Target, PTS sugar transporter subunit IIA from Planctomycetota: MCAEHWYDFPIRQFGSTAESCMPAPMTVTEILDPQCVVVPLVAHTKREAIDALVDALSLTGRISDASAVKKAVWEREQQRSTGIGEGLAIPHGKTAAAHGLCLAVGRLATPIDYDSIDRKPVRLVVLLVSPPERTSDHIQALGRISRLMTNPAFREQVYAAADPLQLLQLFRAAERG

Starting binder, a 63-residue minibinder: MESERERRERLEREVREALFMVIFLLRELRSMPGLSREDRERFARENLVPVMREFIEAYRRAQ

The site comprises the target's helical surface from T135 to R155, strand residues H92 and K94, helical R76, and loop residues including R80, I84 to I90, I117 and D118. The binder meets it with two helices and their connecting loop. All structures and effects on binding described here are computed, not measured. Each mutant is made from and compared with the reference, the best design so far, which is initially the starting binder.

## L25F+P50V

Predicted binding after L25F+P50V is much weaker. In helix 1, F25 keeps leucine's contact with target S146 and adds G143, while V50 in helix 2 rests more fully against target R147. Binder F24 loses target I90, so the larger ring may disturb its neighbours, although neither substitution is isolated.

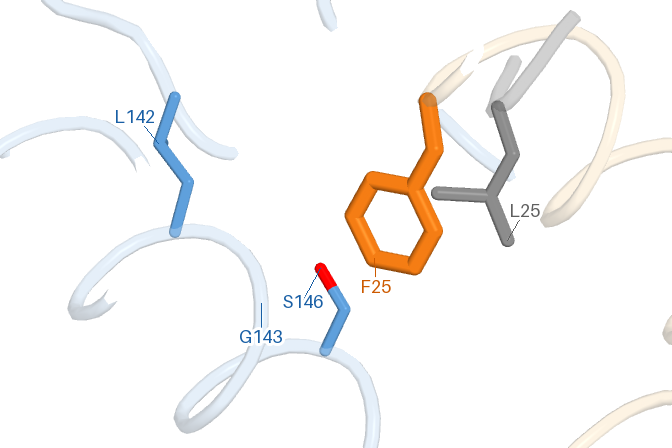
L25F beside target L142, G143 and S146, with the old side chain gray, the new one orange and target residues blue. Throughout, dashed lines are the polar contacts of just the one model drawn; the description keeps to bonds found in a majority of the models.

## L25K+E28V

L25K+E28V greatly weakens predicted binding. K25 hydrogen-bonds to target S146. In helix 1, V28 touches target L142 but gives up glutamate's salt bridges to R76 and R80 and its hydrogen bond to H92. The binder shifts position. Both the lost polar contacts and a charge placed in a packed position are plausible causes.

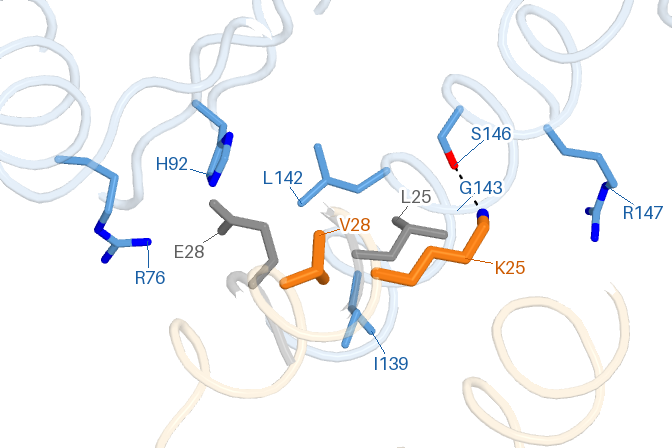
L25K+E28V with target R76, H92, L142 and S146.

## L25T

L25T modifies the binder, and its predicted affinity falls sharply. Leucine lies against target S146, whereas the threonine mutant has no reliable modelled placement. A shorter, polar, β-branched residue probably fills this space poorly and is less favorable in a helix.

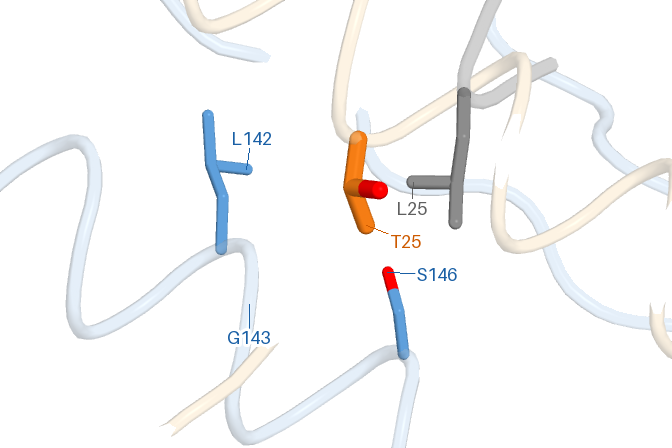
L25T with target L142, G143 and S146.

## A18K

With A18K, predicted binding is essentially unaffected, and the substitution is not kept. A18 in helix 1 has no consistent target contact, while lysine reaches the backbone of target T150. This peripheral hydrogen bond may gain little over hydrogen bonding to water.

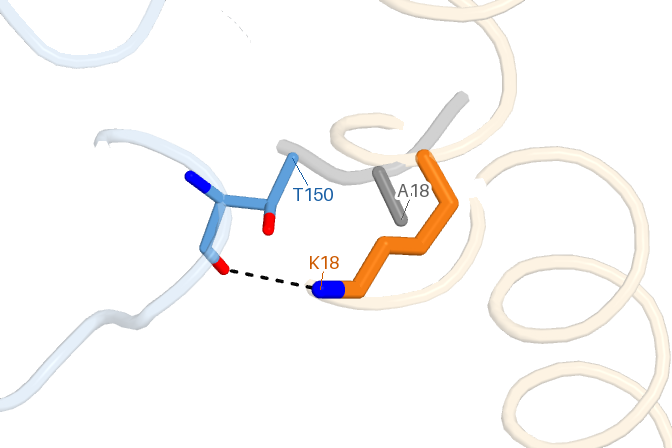
A18K with target T150.

## D39R

Predicted binding with D39R worsens greatly. D39 in helix 2 hydrogen-bonds to target S136, and the arginine mutant cannot be placed with confidence. A short acceptor appears to suit this hydroxyl near the start of a target helix better than a long cation does.

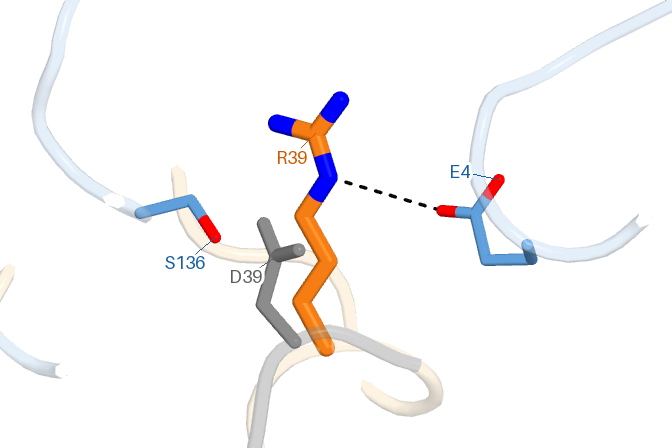
D39R with target E4 and S136.

## M21F+E46P

M21F+E46P is expected to weaken binding considerably. F21 in helix 1 meets the same target residues as methionine: I84, S146, M149 and T150. E46 only grazes the target, while P46 makes a backbone hydrogen bond to target R147. The contacts do not explain the loss, though proline could distort helix 2 and the rigid ring could fit poorly.

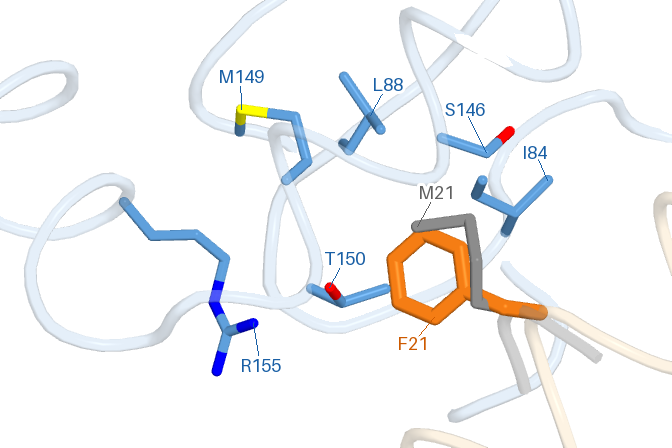
M21F with target I84, S146, M149 and T150.

## F20I+E28H

Predicted binding after F20I+E28H is far weaker, and the complex has no dependable arrangement. In the reference, F20 in helix 1 rests on target I117 and D118, and E28 pairs with target R76 and R80. Histidine cannot replace that negative charge, and isoleucine has less reach than phenylalanine. Either could contribute.

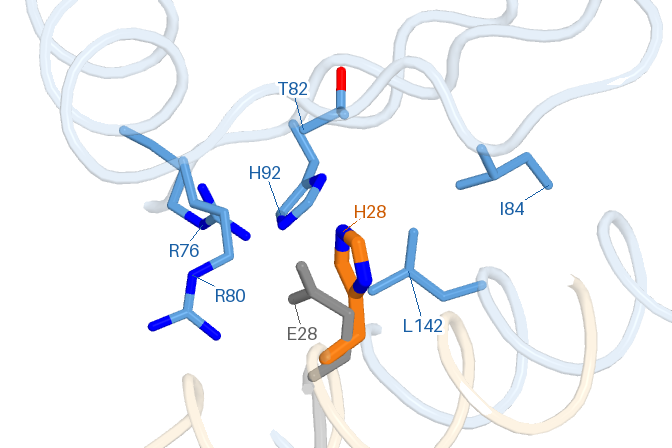
E28H with target R76, R80 and H92.

## M21D+F24Y

M21D+F24Y severely weakens predicted binding and leaves the binder's position uncertain. M21 originally covers target I84 and M149, and F24 in helix 1 sits against target I84, I90 and H92. Burying a carboxylate or an added hydroxyl in this largely nonpolar patch is likely to be costly.

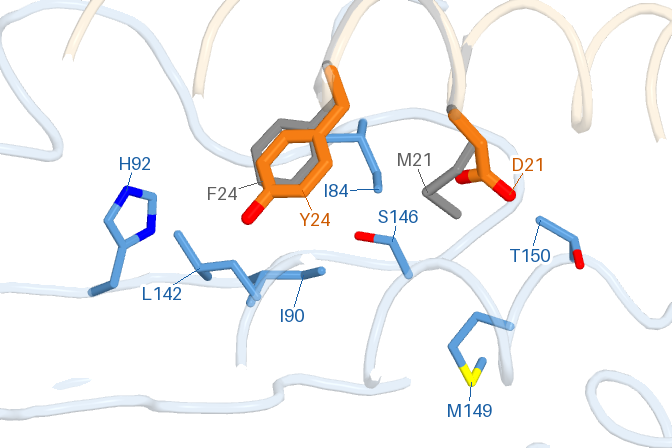
M21D+F24Y laid onto the reference pose, with target I84, I90, H92 and M149.

## R16Q+L29R

When the binder carries R16Q+L29R, its predicted affinity falls steeply. Both positions lie in helix 1. Q16 loses arginine's salt bridge to target E86, along with its unfavorable proximity to K120. R29 only brushes target I139, against which leucine packs. The loss of hydrophobic cover is a plausible cause but is not tested alone.

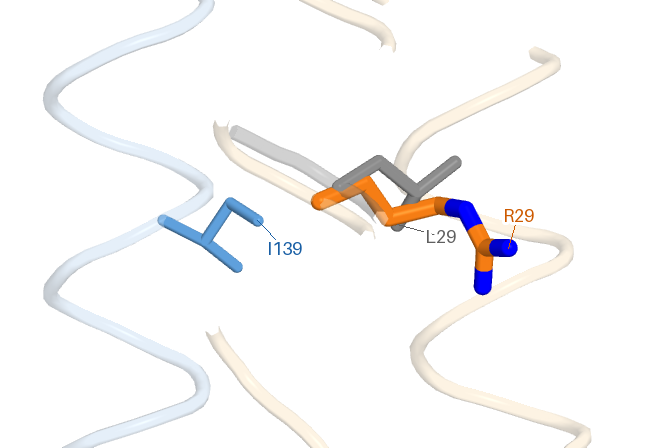
L29R with target I139.

## E46D

In the case of E46D, predicted binding is about unchanged, and the reference stays. Both acids make only glancing contact with target Q140 and R147, so side-chain length seems to matter little here. Binder R42 gains a hydrogen bond to target S136, and L25 loses contact with S146.

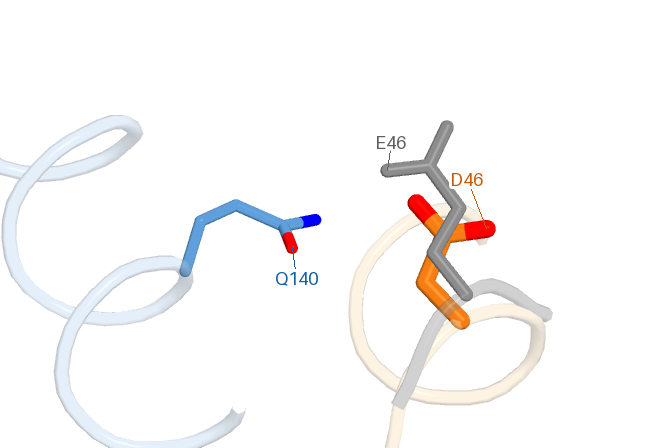
E46D with target Q140.

## E14D+N47Q

Predicted binding with E14D+N47Q improves, and this mutant becomes the reference. D14 in helix 1 touches target P152, as glutamate does. Q47 in helix 2 preserves hydrogen bonds to target Q140 and the R144 backbone and stays against G143, while its packing moves from R147 to R144. The longer amide may fit better, but the gain belongs to the pair.

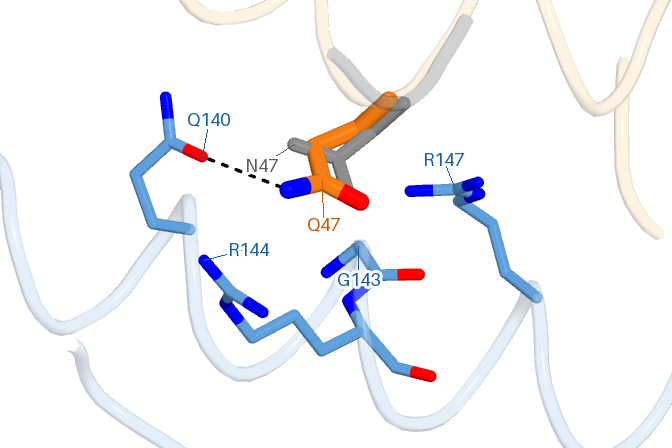
N47Q with target Q140, G143, R144 and R147.

## M32V+P50L

The expected effect of M32V+P50L is to weaken binding greatly, and no trustworthy complex emerges. In the reference, loop residue M32 spans target T135, H138 and I139, and P50 rests on target R147. Valine probably lacks methionine's reach, while replacing proline may reshape helix 2.

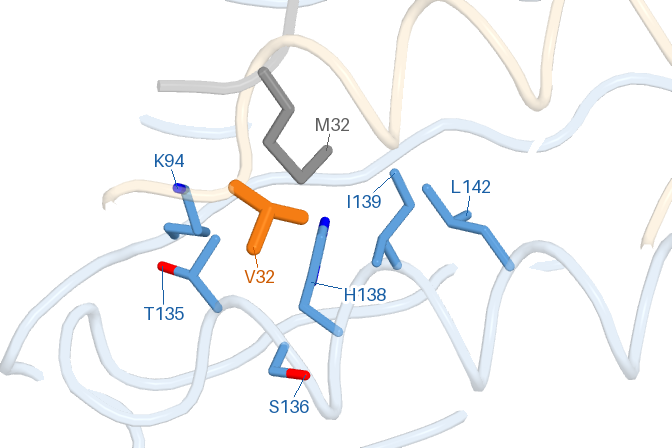
M32V laid onto the reference pose, with target T135, H138 and I139.

## F20W+R42I

Predicted binding after F20W+R42I is weaker. W20 keeps phenylalanine's contacts with target G85, I117 and D118 but loses I84. In helix 2, I42 scarcely reaches target Q140, which arginine lies against. Both positions lose packing, so either may be responsible.

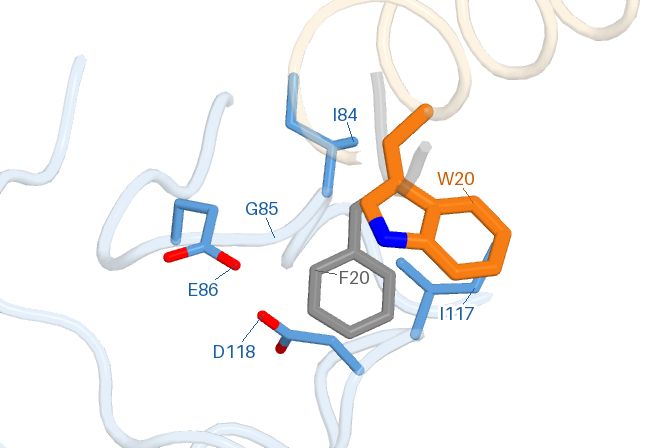
F20W with target I84, G85, I117 and D118.

## E17M

E17M strengthens predicted binding and is carried into the reference. E17 in helix 1 forms a salt bridge with target R155 but sits close to the like-charged E86. Methionine keeps contact with both and adds target L88, while binder D14 now pairs with R155. Relief of repulsion and added nonpolar packing probably account for the gain.

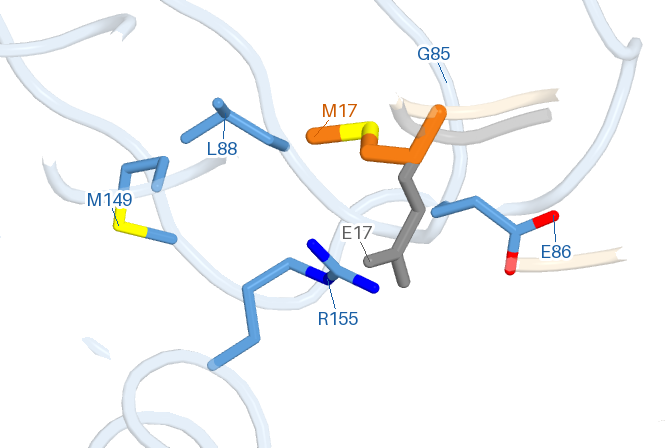
E17M with target E86, L88 and R155.

## F20R+G34E

With F20R+G34E in the binder, predicted affinity rises, making this the new reference. R20 retains packing against target I84 and I117, hydrogen-bonds to the I84 backbone and forms a salt bridge with D118. In the loop, G34 hardly meets the target, whereas E34 pairs with target K94 and hydrogen-bonds to T135. These complementary charges may outweigh the loss of the D14 and R16 salt bridges to target R155 and E86, respectively.

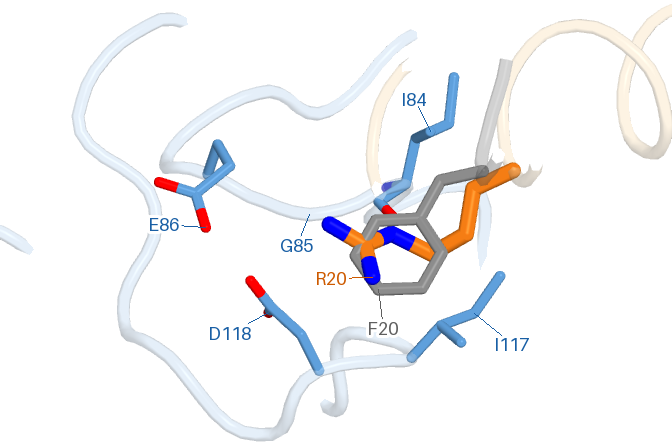
F20R with target I84, I117 and D118.

## E28D+E34R

Under E28D+E34R, predicted binding suffers heavily. D28 still bonds to target R76 and H92 and also pairs with R80, but it loses glutamate's packing against L142. R34 gives up the contacts with target K94 and T135. The shorter acid and the reversed charge are both possible causes.

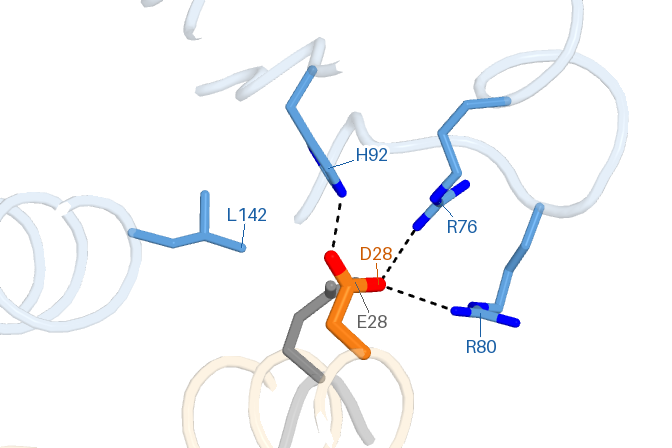
E28D with target R76, R80, H92 and L142.

## M17F+A18K

Predicted binding with M17F+A18K holds roughly steady, and neither substitution is kept. F17 retains most of methionine's contacts, trading target L88 for T150. K18 again hydrogen-bonds to the target T150 backbone, which alanine only grazes. Position 17 thus seems to tolerate an aromatic side chain as well.

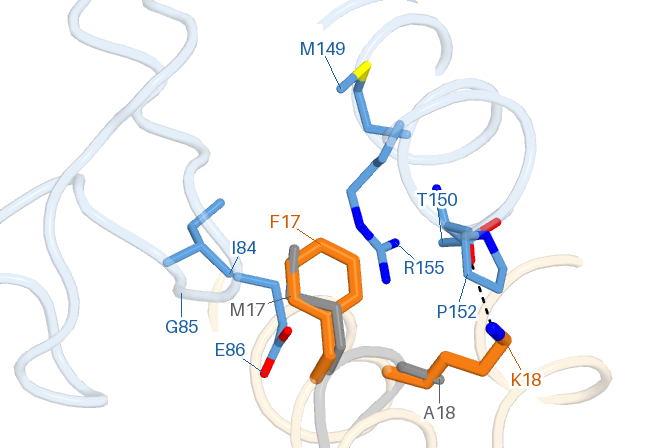
M17F+A18K with target I84, E86, T150 and R155.

## R27V+E34K

R27V+E34K is expected to leave binding about as it is, so the reference stands. V27 in helix 1 removes a positive charge near target R80, along with most of the packing there. K34 loses the contacts with target K94 and T135. Either these effects offset each other or E34 contributes little. The latter would point to D28 in the E28D+E34R loss and R20 in the F20R+G34E gain.

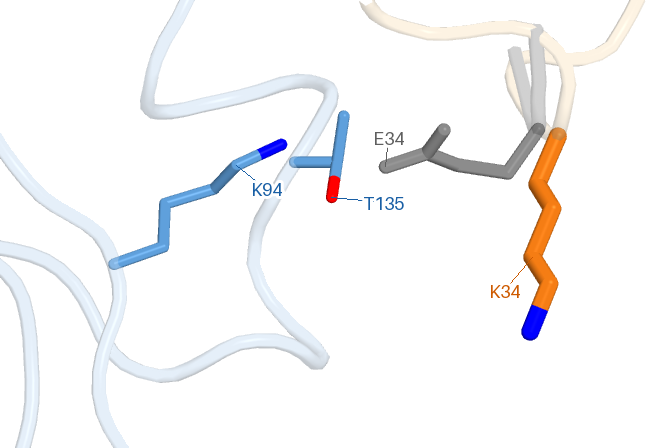
E34K with target K94 and T135.

## Final design and requirements of the site

The best design carries E14D+E17M+F20R+G34E+N47Q. It is predicted to bind far better than the starting binder, with a confidently modelled interface.

Final sequence: MESERERRERLERDVRMALRMVIFLLRELRSMPELSREDRERFAREQLVPVMREFIEAYRRAQ

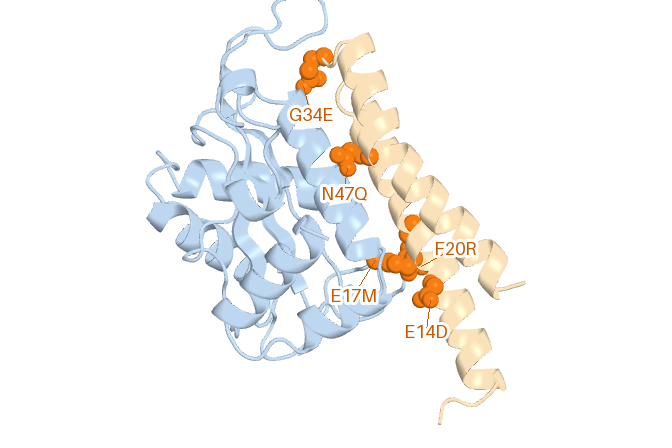
The final complex, with the target pale blue, the binder pale orange and side chains that differ from the start as orange spheres.

The predictions favor a hydrophobic core on the binder. M21 and F24 cover target I84, I90 and M149, L25 lies against target L142, G143 and S146, and L29, M32, L35 and F43 surround target I139. Position 17 is best given a sizeable nonpolar side chain beside target E86 and L88. The clearest single-substitution evidence supports leucine at 25, methionine at 17 and aspartate at 39, facing target S136.

Around this core, the predictions favor matched polar groups, though the evidence comes from paired substitutions: glutamate at 28 for target R76 and H92, arginine at 20 for target D118, and glutamine at 47 for target Q140 and R144. Glutamate at 34 complements target K94 but may be dispensable, and positions 18 and 46 tolerate lysine and aspartate, respectively.

The predictions argue against threonine at 25, arginine at 39 and an acid at 17. With less certainty, they also disfavor charges in the core, any of the tested replacements for E28, a short side chain at 32, and adding or removing proline in helix 2.